Mutations in a nanobody against a tryptophan-pathway enzyme

An arginine on a strand, just ahead of a proline-containing loop, gives this site its most distinctive feature: a positive charge near a broad greasy surface. The target is N-(5'-phosphoribosyl)anthranilate isomerase from Acidobacteriota, an enzyme of tryptophan biosynthesis. The binder is a nanobody, a single antibody domain that binds mainly through three loops, CDR1 to CDR3. Every structure here is a computed model, and every verdict on binding is a prediction drawn from that model's interface, not a measurement.

Target sequence: MTWIKICGTTNVSDALTAVDAGADAVGFVFFEGSPRKVNKETARDIVSQLPDHVEKVGVFVNPEQGQVVDTVNEVRLTATQCRLQRPANGPAEGERFYQPIRILVPLSVPLLLQDENRLRGLIADFSRVADEANRPGRPKKSNQLDTFLLDSGTPQEPGGTGKKFDWQRIAPLVQIMNKSVKVVIAGGLTPDNIAEAMRILRPWGVDVASGVEVEPGKKDPGKVRVNSSICCGLTQAGPRRYFSLAV
Starting nanobody: QVQLVESGGGLVQAGGSLRLSCAASGSISFINFRGWYRQAPGKERELVAAIDYNYETAYADSVKGRFTISRDNAKNTVYLQMNSLKPEDTAVYYCNFLNIDIGSGTVKSSNYWGKGTPVTVSS

Folding the sequences together gives this model.
Amino acid sequence: MTWIKICGTTNVSDALTAVDAGADAVGFVFFEGSPRKVNKETARDIVSQLPDHVEKVGVFVNPEQGQVVDTVNEVRLTATQCRLQRPANGPAEGERFYQPIRILVPLSVPLLLQDENRLRGLIADFSRVADEANRPGRPKKSNQLDTFLLDSGTPQEPGGTGKKFDWQRIAPLVQIMNKSVKVVIAGGLTPDNIAEAMRILRPWGVDVASGVEVEPGKKDPGKVRVNSSICCGLTQAGPRRYFSLAV
Amino acid sequence: QVQLVESGGGLVQAGGSLRLSCAASGSISFINFRGWYRQAPGKERELVAAIDYNYETAYADSVKGRFTISRDNAKNTVYLQMNSLKPEDTAVYYCNFLNIDIGSGTVKSSNYWGKGTPVTVSS
Repeated sequence: MTWIKICGTTNVSDALTAVDAGADAVGFVFFEGSPRKVNKETARDIVSQLPDHVEKVGVFVNPEQGQVVDTVNEVRLTATQCRLQRPANGPAEGERFYQPIRILVPLSVPLLLQDENRLRGLIADFSRVADEANRPGRPKKSNQLDTFLLDSGTPQEPGGTGKKFDWQRIAPLVQIMNKSVKVVIAGGLTPDNIAEAMRILRPWGVDVASGVEVEPGKKDPGKVRVNSSICCGLTQAGPRRYFSLAV
Repeated sequence: QVQLVESGGGLVQAGGSLRLSCAASGSISFINFRGWYRQAPGKERELVAAIDYNYETAYADSVKGRFTISRDNAKNTVYLQMNSLKPEDTAVYYCNFLNIDIGSGTVKSSNYWGKGTPVTVSS
């Protein structure tokens, strides 16, 4: 069963609509310049009304020191998605989440496709990860980063472009990653194209924002339901995919 | 636990080129920044260029268009290609490596520095 994230949630009604349609996660945007940005108070109010089994993902771009941990703890998020475009000055002090959380690591598909050596390098890296994970007598490490989000973000538009990327060209990387990590596909997904993306890439999950909206920050319930029906219809029945808050 | 070894510095005439290398070994996190800083005599250390795990780059205004940072993950090495060098580029260049570890309910960052490689640009 494909993991489904509905991102850019700005109000309780849209969040509940996503959950009722079968979303496994809802996303909240905390960076300036996004038409979907929410403040911590609004996000906490929404989160408090969502079922425990639904993941609550905070989305950040170039957060300030301490911002991620403070926001996770104040809002009671269960996961983060951070794009870092600048080096931090000096070391950060140790910070503590209120519980273990899932880390979605963004990878920019446009940047990868601009440089074939970069793409080949990552394929080689994940081939080594897969070989180590499948080596006899070695258990998988449960505390390593295991969830990666491939999106359409660029240096000019770090929150994503809302456009699909070339799934065929990135498929070799996704195929190798699928052997050892969870891959989430984002960027330009709509009810009209999500089935094709899933067939080509066979991802662990999908992430949809603008493709199921009436306007930025406002979901279309009909599009949300169609998106979830397509995702459920393309996967075989399997165990329910719930995020455990305990590790 | 990360060790950094810089190479490629030296003396060059204005208008020339140099390629700096920094090889890293040890415990490297997936989320990391690698960069080059420089310090001229009597000046504070300044960022020259940085590149992250997603290949996003940042440059000081004074070097944009002349310097290019790149990385080779298979060799755990970062490079700085310095073209059109000016006497003002004379400095000790330091490799920097910033690890960001997220696990067990904590966020840690660890900052590592090389010993530096001198670059002198003569007029």

Residues are numbered sequentially along each chain. The arginine is target Arg83, and the loop after it includes Pro87 and Gly90. The greasy surface includes target Val105, Leu107, Leu122 and Phe148. The starting nanobody had no reliable modelled position on the target. It served as the first baseline, the best design so far, against which each variant was compared.

Variant 1. The mutation was Asn111 to Asp, in CDR3. It swapped a neutral amide for a negatively charged acid of similar size. What Asn111 touched was unknown, since the baseline lacked a trustworthy pose. As long as it carried Asp111, the binder was predicted to underperform the baseline, which stayed unchanged. The variant had no dependable pose either, so the contacts could not say why.

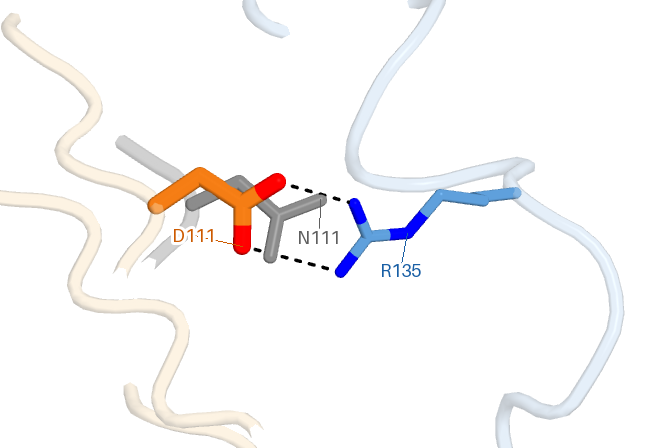
Close-up of Asn111 to Asp, with the old side chain in gray, the new one in orange and target Arg135 in blue; the old binder is laid onto the new pose. The close-ups each come from a single predicted structure, whose polar contacts are dashed; the discussion ignores those that don't recur across predictions.

Variant 2. Two mutations came together: Phe33 to Ser in CDR1 and Ser109 to Arg in CDR3. The old contacts of both were again unknown. Think of the pair as a large predicted upgrade to binding; it became the new baseline. The model now had a defined interface. Ser33 rested against target Pro87, while the Arg109 side chain hydrogen-bonded to the backbone of target Pro87, Ala88, Gly90 and Pro91 and lay against Ala92 and Glu93. The backbone of Arg109 also hydrogen-bonded to Glu93. Arginine's long, polar side chain probably suited this loop, but the pair alone could not divide the credit.

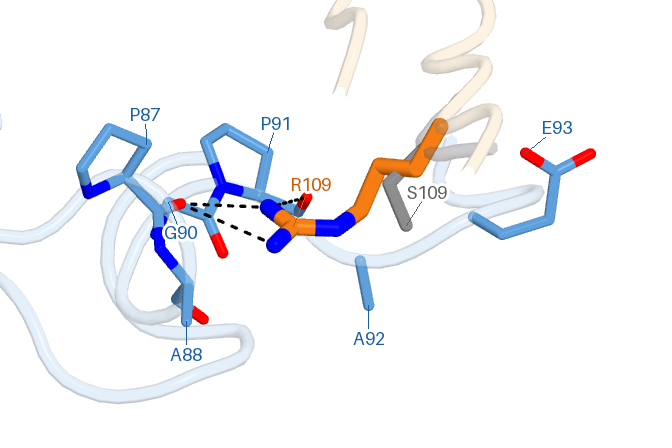
Close-up of Ser109 to Arg beside target Pro87, Ala88, Gly90, Pro91, Ala92 and Glu93.

Variant 3. Asp101 to Leu and Ile102 to Tyr changed neighbouring CDR3 residues. Asp101 had no lasting contact with the target, and Ile102 sat against target Ile103. The interaction made by the double variant was predicted to gain strength over the baseline, and the pair was carried forward. Leu101 still made no lasting contact, whereas Tyr102 reached both target Phe97 and Ile103. Binder Val107 also gained Phe97, though a few contacts were lost elsewhere. The larger aromatic ring of Tyr102 may have helped by covering more nonpolar surface, but the effect of Leu101 was not isolated.

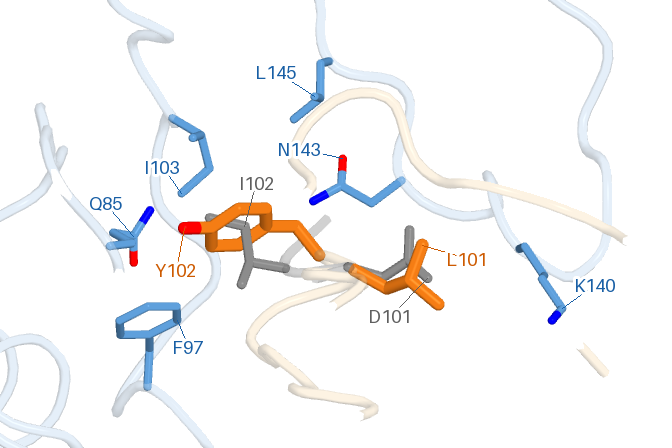
Close-up of Ile102 to Tyr and Asp101 to Leu, with target Phe97, Ile103 and Leu145 among the residues drawn.

Variant 4. Asn54 to Leu replaced a polar CDR2 residue with a greasy one. Asn54 had lain against target Leu107 and Ser108, and its side chain had hydrogen-bonded to the backbone of Ser108. As long as Leu54 was present, the binder was predicted to fall behind the baseline, which was kept. Leu54 held on to Leu107 but lost the hydrogen bond, which its side chain cannot make; that is the likeliest reason. The pose also shifted: binder Tyr53 lost its contacts with Pro106 and Leu107, while Tyr55 gained Gly121, Leu122 and Asp125.

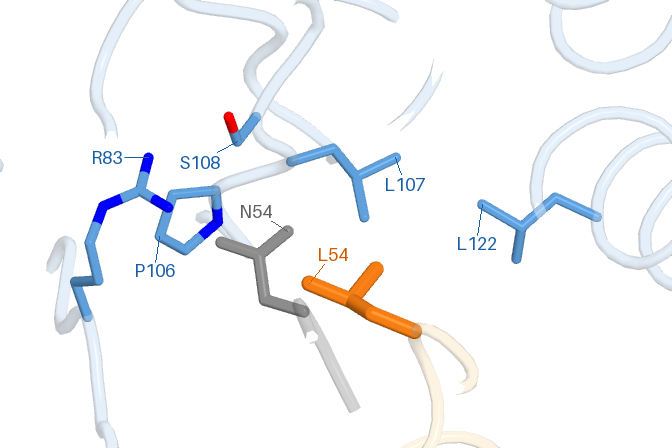
Close-up of Asn54 to Leu near target Arg83, Pro106, Leu107, Ser108 and Leu122.

Variant 5. Thr106 to Val, in CDR3, traded a hydroxyl for a methyl group at nearly constant size. Thr106 had only brushed target Glu95, Arg96 and Phe97. Think of this mutation as a neutral one for predicted binding; the baseline stayed as it was. Val106 settled against Arg96, and binder Asn111 gained a side-chain hydrogen bond to the backbone of Gly90. Because the hydroxyl had made no hydrogen bond to the target, losing it probably cost little.

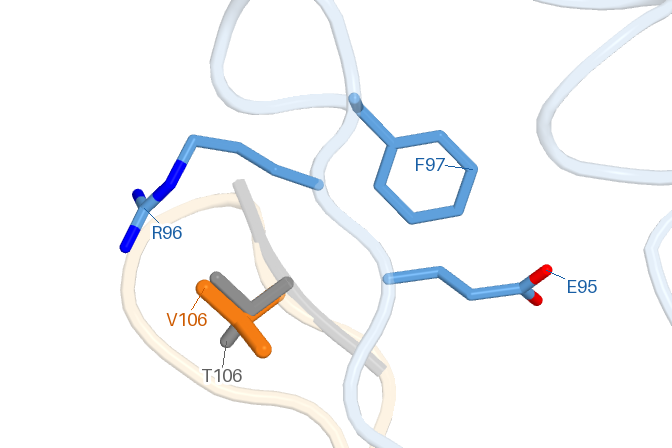
Close-up of Thr106 to Val beside target Glu95, Arg96 and Phe97.

Variant 6. Phe30 to Tyr added one hydroxyl to a CDR1 ring. Phe30 had been surrounded by target Val105, Leu122, Phe126, Leu145 and Phe148. The interaction made by the Tyr30 variant was predicted to lose strength against the baseline, which was retained. The pose moved, and Tyr30 kept Phe126 and Phe148 but traded the other three for Asp125 and Val129. A polar hydroxyl probably fitted this nonpolar surface poorly. New CDR3 contacts, including Tyr102 with Pro91, did not make up for it in the prediction.

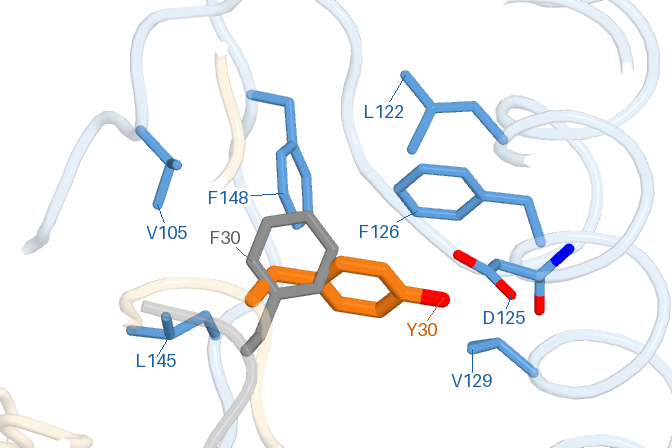
Close-up of Phe30 to Tyr with target Val105, Leu122, Asp125, Phe126, Val129, Leu145 and Phe148.

Variant 7. Arg109 to Ser returned one CDR3 position to its starting residue. In the baseline model, Arg109 lay lightly along target Gln65, Gln85, Arg86, Ala92 and Glu93. As long as Ser109 was in place, the binder was predicted to underperform the baseline by a wide margin, so Arg109 was kept. Ser109 did hydrogen-bond to the backbone of Pro91 and Ala92, but it is short and uncharged, and probably could not replace arginine's reach. This variant tested position 109 alone, and so supported a real share for Arg109 in the earlier paired gain.

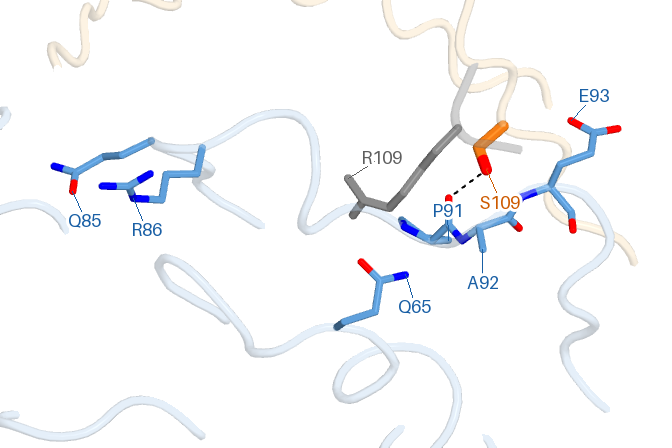
Close-up of Arg109 to Ser near target Gln65, Gln85, Arg86, Pro91, Ala92 and Glu93.

Variant 8. Tyr53 to Met in CDR2 was combined with Ile100 to Pro in CDR3. Tyr53 had covered target Val105 and Leu107, and its side chain had hydrogen-bonded to the backbone of Pro106; Ile100 had touched Gln85. Think of the pair as a predicted downgrade to binding; the baseline did not change. Met53 kept only Leu107, Pro100 moved to Leu145, and the pose shifted, costing binder Tyr102 its contact with Phe97. Losing the tyrosine's hydrogen bond may have contributed, but the two mutations could not be separated.

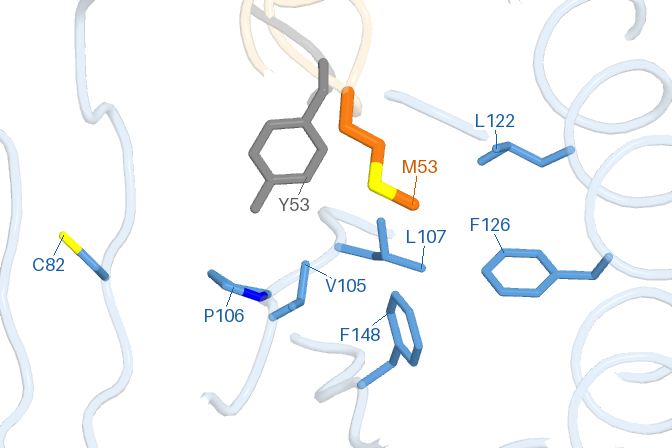
Close-up of Tyr53 to Met, with target Val105, Pro106, Leu107 and Phe148 among the residues drawn.

Variant 9. Asn54 to Leu was tried again, now with its CDR2 neighbour Tyr55 to Ile. Asn54 still held Leu107 and Ser108 as before, and Tyr55 lay against target Leu112 and Arg118. The interaction made by this double variant was predicted to lose much of its strength against the baseline, which stood. In the shifted pose, residues 54 and 55 were left with only backbone hydrogen bonds to Arg118. The loss of their side-chain contacts is a plausible cause, though the share owed to Ile55 remained unclear.

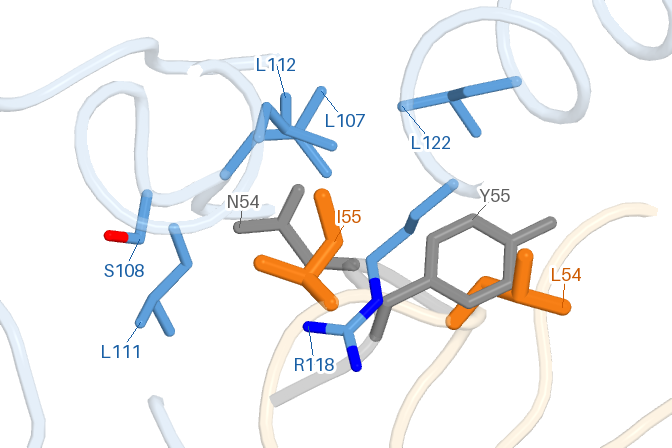
Close-up of Asn54 to Leu and Tyr55 to Ile near target Leu107, Ser108, Leu111, Leu112, Arg118 and Leu122, with the old binder laid onto the new pose.

Variant 10. Arg34 to Met, at the end of CDR1, replaced a charged side chain with a nonpolar one. Arg34 had made no lasting contact with the target. As long as Met34 was included, the binder was predicted to outbind the baseline, and it became the new one. Met34 merely grazed target Pro87, so the contacts do not explain the gain.

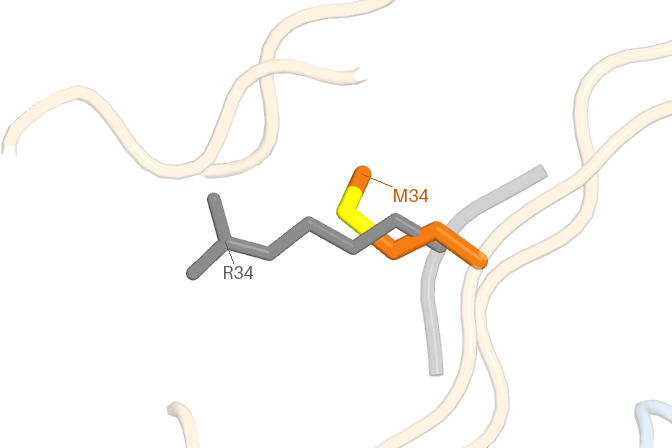
Close-up of Arg34 to Met, where no target residue is close enough to be drawn.

Variant 11. Tyr55 to Leu tested this CDR2 position alone. Tyr55 had lain against target Leu112 and Arg118. Think of the mutation as neutral for predicted binding; the baseline kept Tyr55. Leu55 moved to target Leu111, and binder Leu47 gained Arg86. A greasy side chain of moderate size was probably enough here.

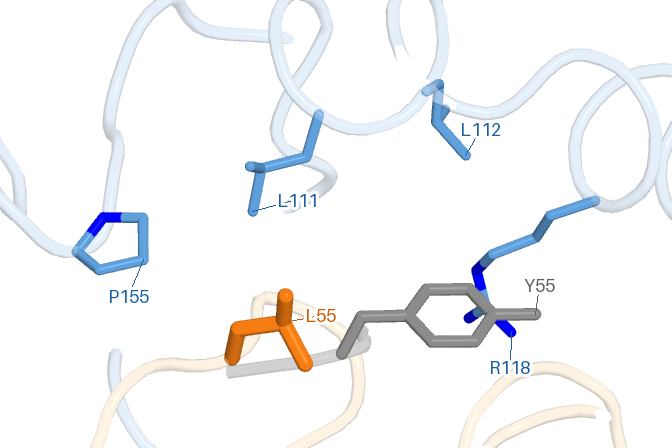
Close-up of Tyr55 to Leu near target Leu111, Leu112, Arg118 and Pro155.

Variant 12. Tyr102 to Leu and Thr106 to Gln together altered CDR3. Tyr102 had covered target Phe97 and Ile103, and Thr106 had rested on Arg96. The interaction made by the pair was predicted to be far weaker than the baseline's, and neither mutation was kept. Leu102 ended up against Asp146 and Gln106 against Pro100. The pose shifted, and binder Tyr37 lost its hydrogen bond to the backbone of Pro87. Loss of the aromatic contact at 102 may have mattered, but Gln106 could share the blame.

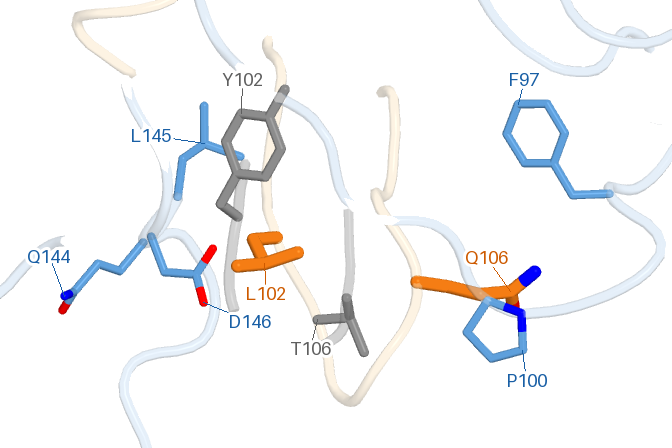
Close-up of Tyr102 to Leu and Thr106 to Gln with target Phe97, Pro100, Gln144, Leu145 and Asp146, the old binder laid onto the new pose.

Variant 13. Glu56 to Thr removed a negative charge from CDR2. Glu56 had formed a salt bridge with target Arg83 and lain against Leu84. As long as Thr56 was present, the binder was predicted to trail the baseline, which kept Glu56. Thr56 still hydrogen-bonded to Arg83 and touched Leu84, but an uncharged residue cannot form a salt bridge, which probably explains the drop.

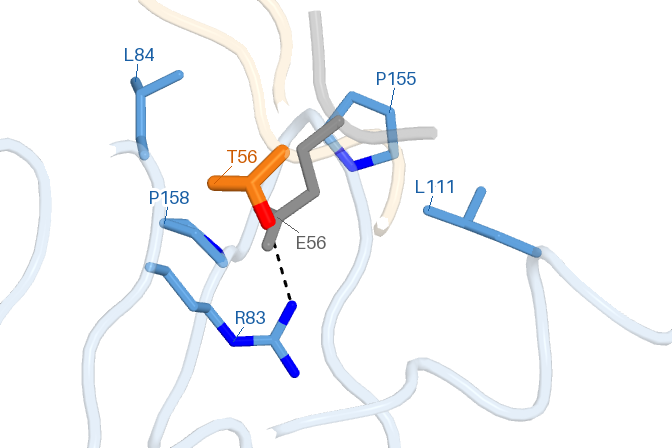
Close-up of Glu56 to Thr near target Arg83, Leu84, Leu111, Pro155 and Pro158.

Variant 14. Gly103 to Gln and Ser110 to Glu were two more CDR3 mutations. Gly103 had no lasting target contact, and Ser110 only skimmed Ala92. Think of the pair as neutral for predicted binding; the baseline was unchanged. Neither new side chain made a lasting contact, which fits the small effect.

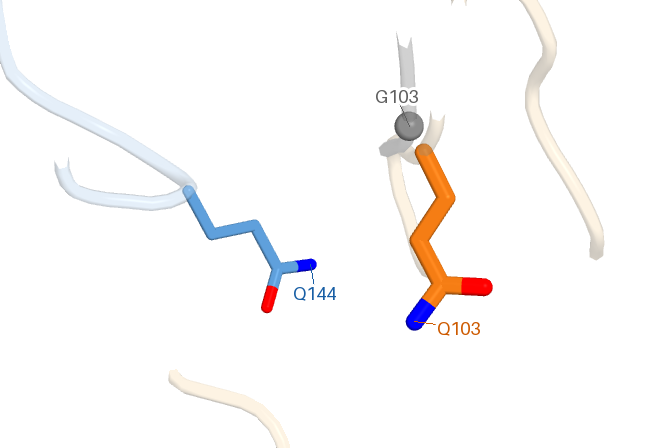
Close-up of Gly103 to Gln near target Gln144.

The best design was therefore the one carrying Ser33, Met34, Leu101, Tyr102 and Arg109, predicted to bind far better than the start.

Final nanobody: QVQLVESGGGLVQAGGSLRLSCAASGSISFINSMGWYRQAPGKERELVAAIDYNYETAYADSVKGRFTISRDNAKNTVYLQMNSLKPEDTAVYYCNFLNILYGSGTVKRSNYWGKGTPVTVSS

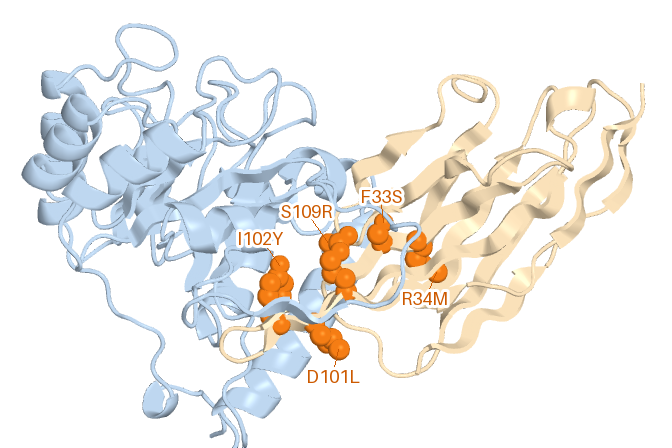
The whole final complex, with the target in pale blue, the binder in pale orange and the side chains that differ from the start as orange spheres.

The predictions favored a binder that matched each part of this target with its own chemistry. Against the greasy surface around Val105, Leu122 and Phe148, position 30 called for a plain aromatic ring, and phenylalanine was favored over tyrosine. Position 54 wanted a polar side chain able to hydrogen-bond to the backbone of Ser108, and position 56 a negative charge facing Arg83. Position 109 wanted a long, positively charged side chain beside the loop and Glu93; serine there was predicted to be much worse. Tyrosines at 53 and 102 looked useful, but they were changed only alongside other mutations, so their value is less certain, as is that of Ser33. Positions 55 and 106 had some freedom, accepting leucine and valine respectively. Met34 was favored for reasons the contacts do not show. The changes to avoid were a hydroxyl at position 30, a greasy residue at 54, and the loss of charge at 56 or 109.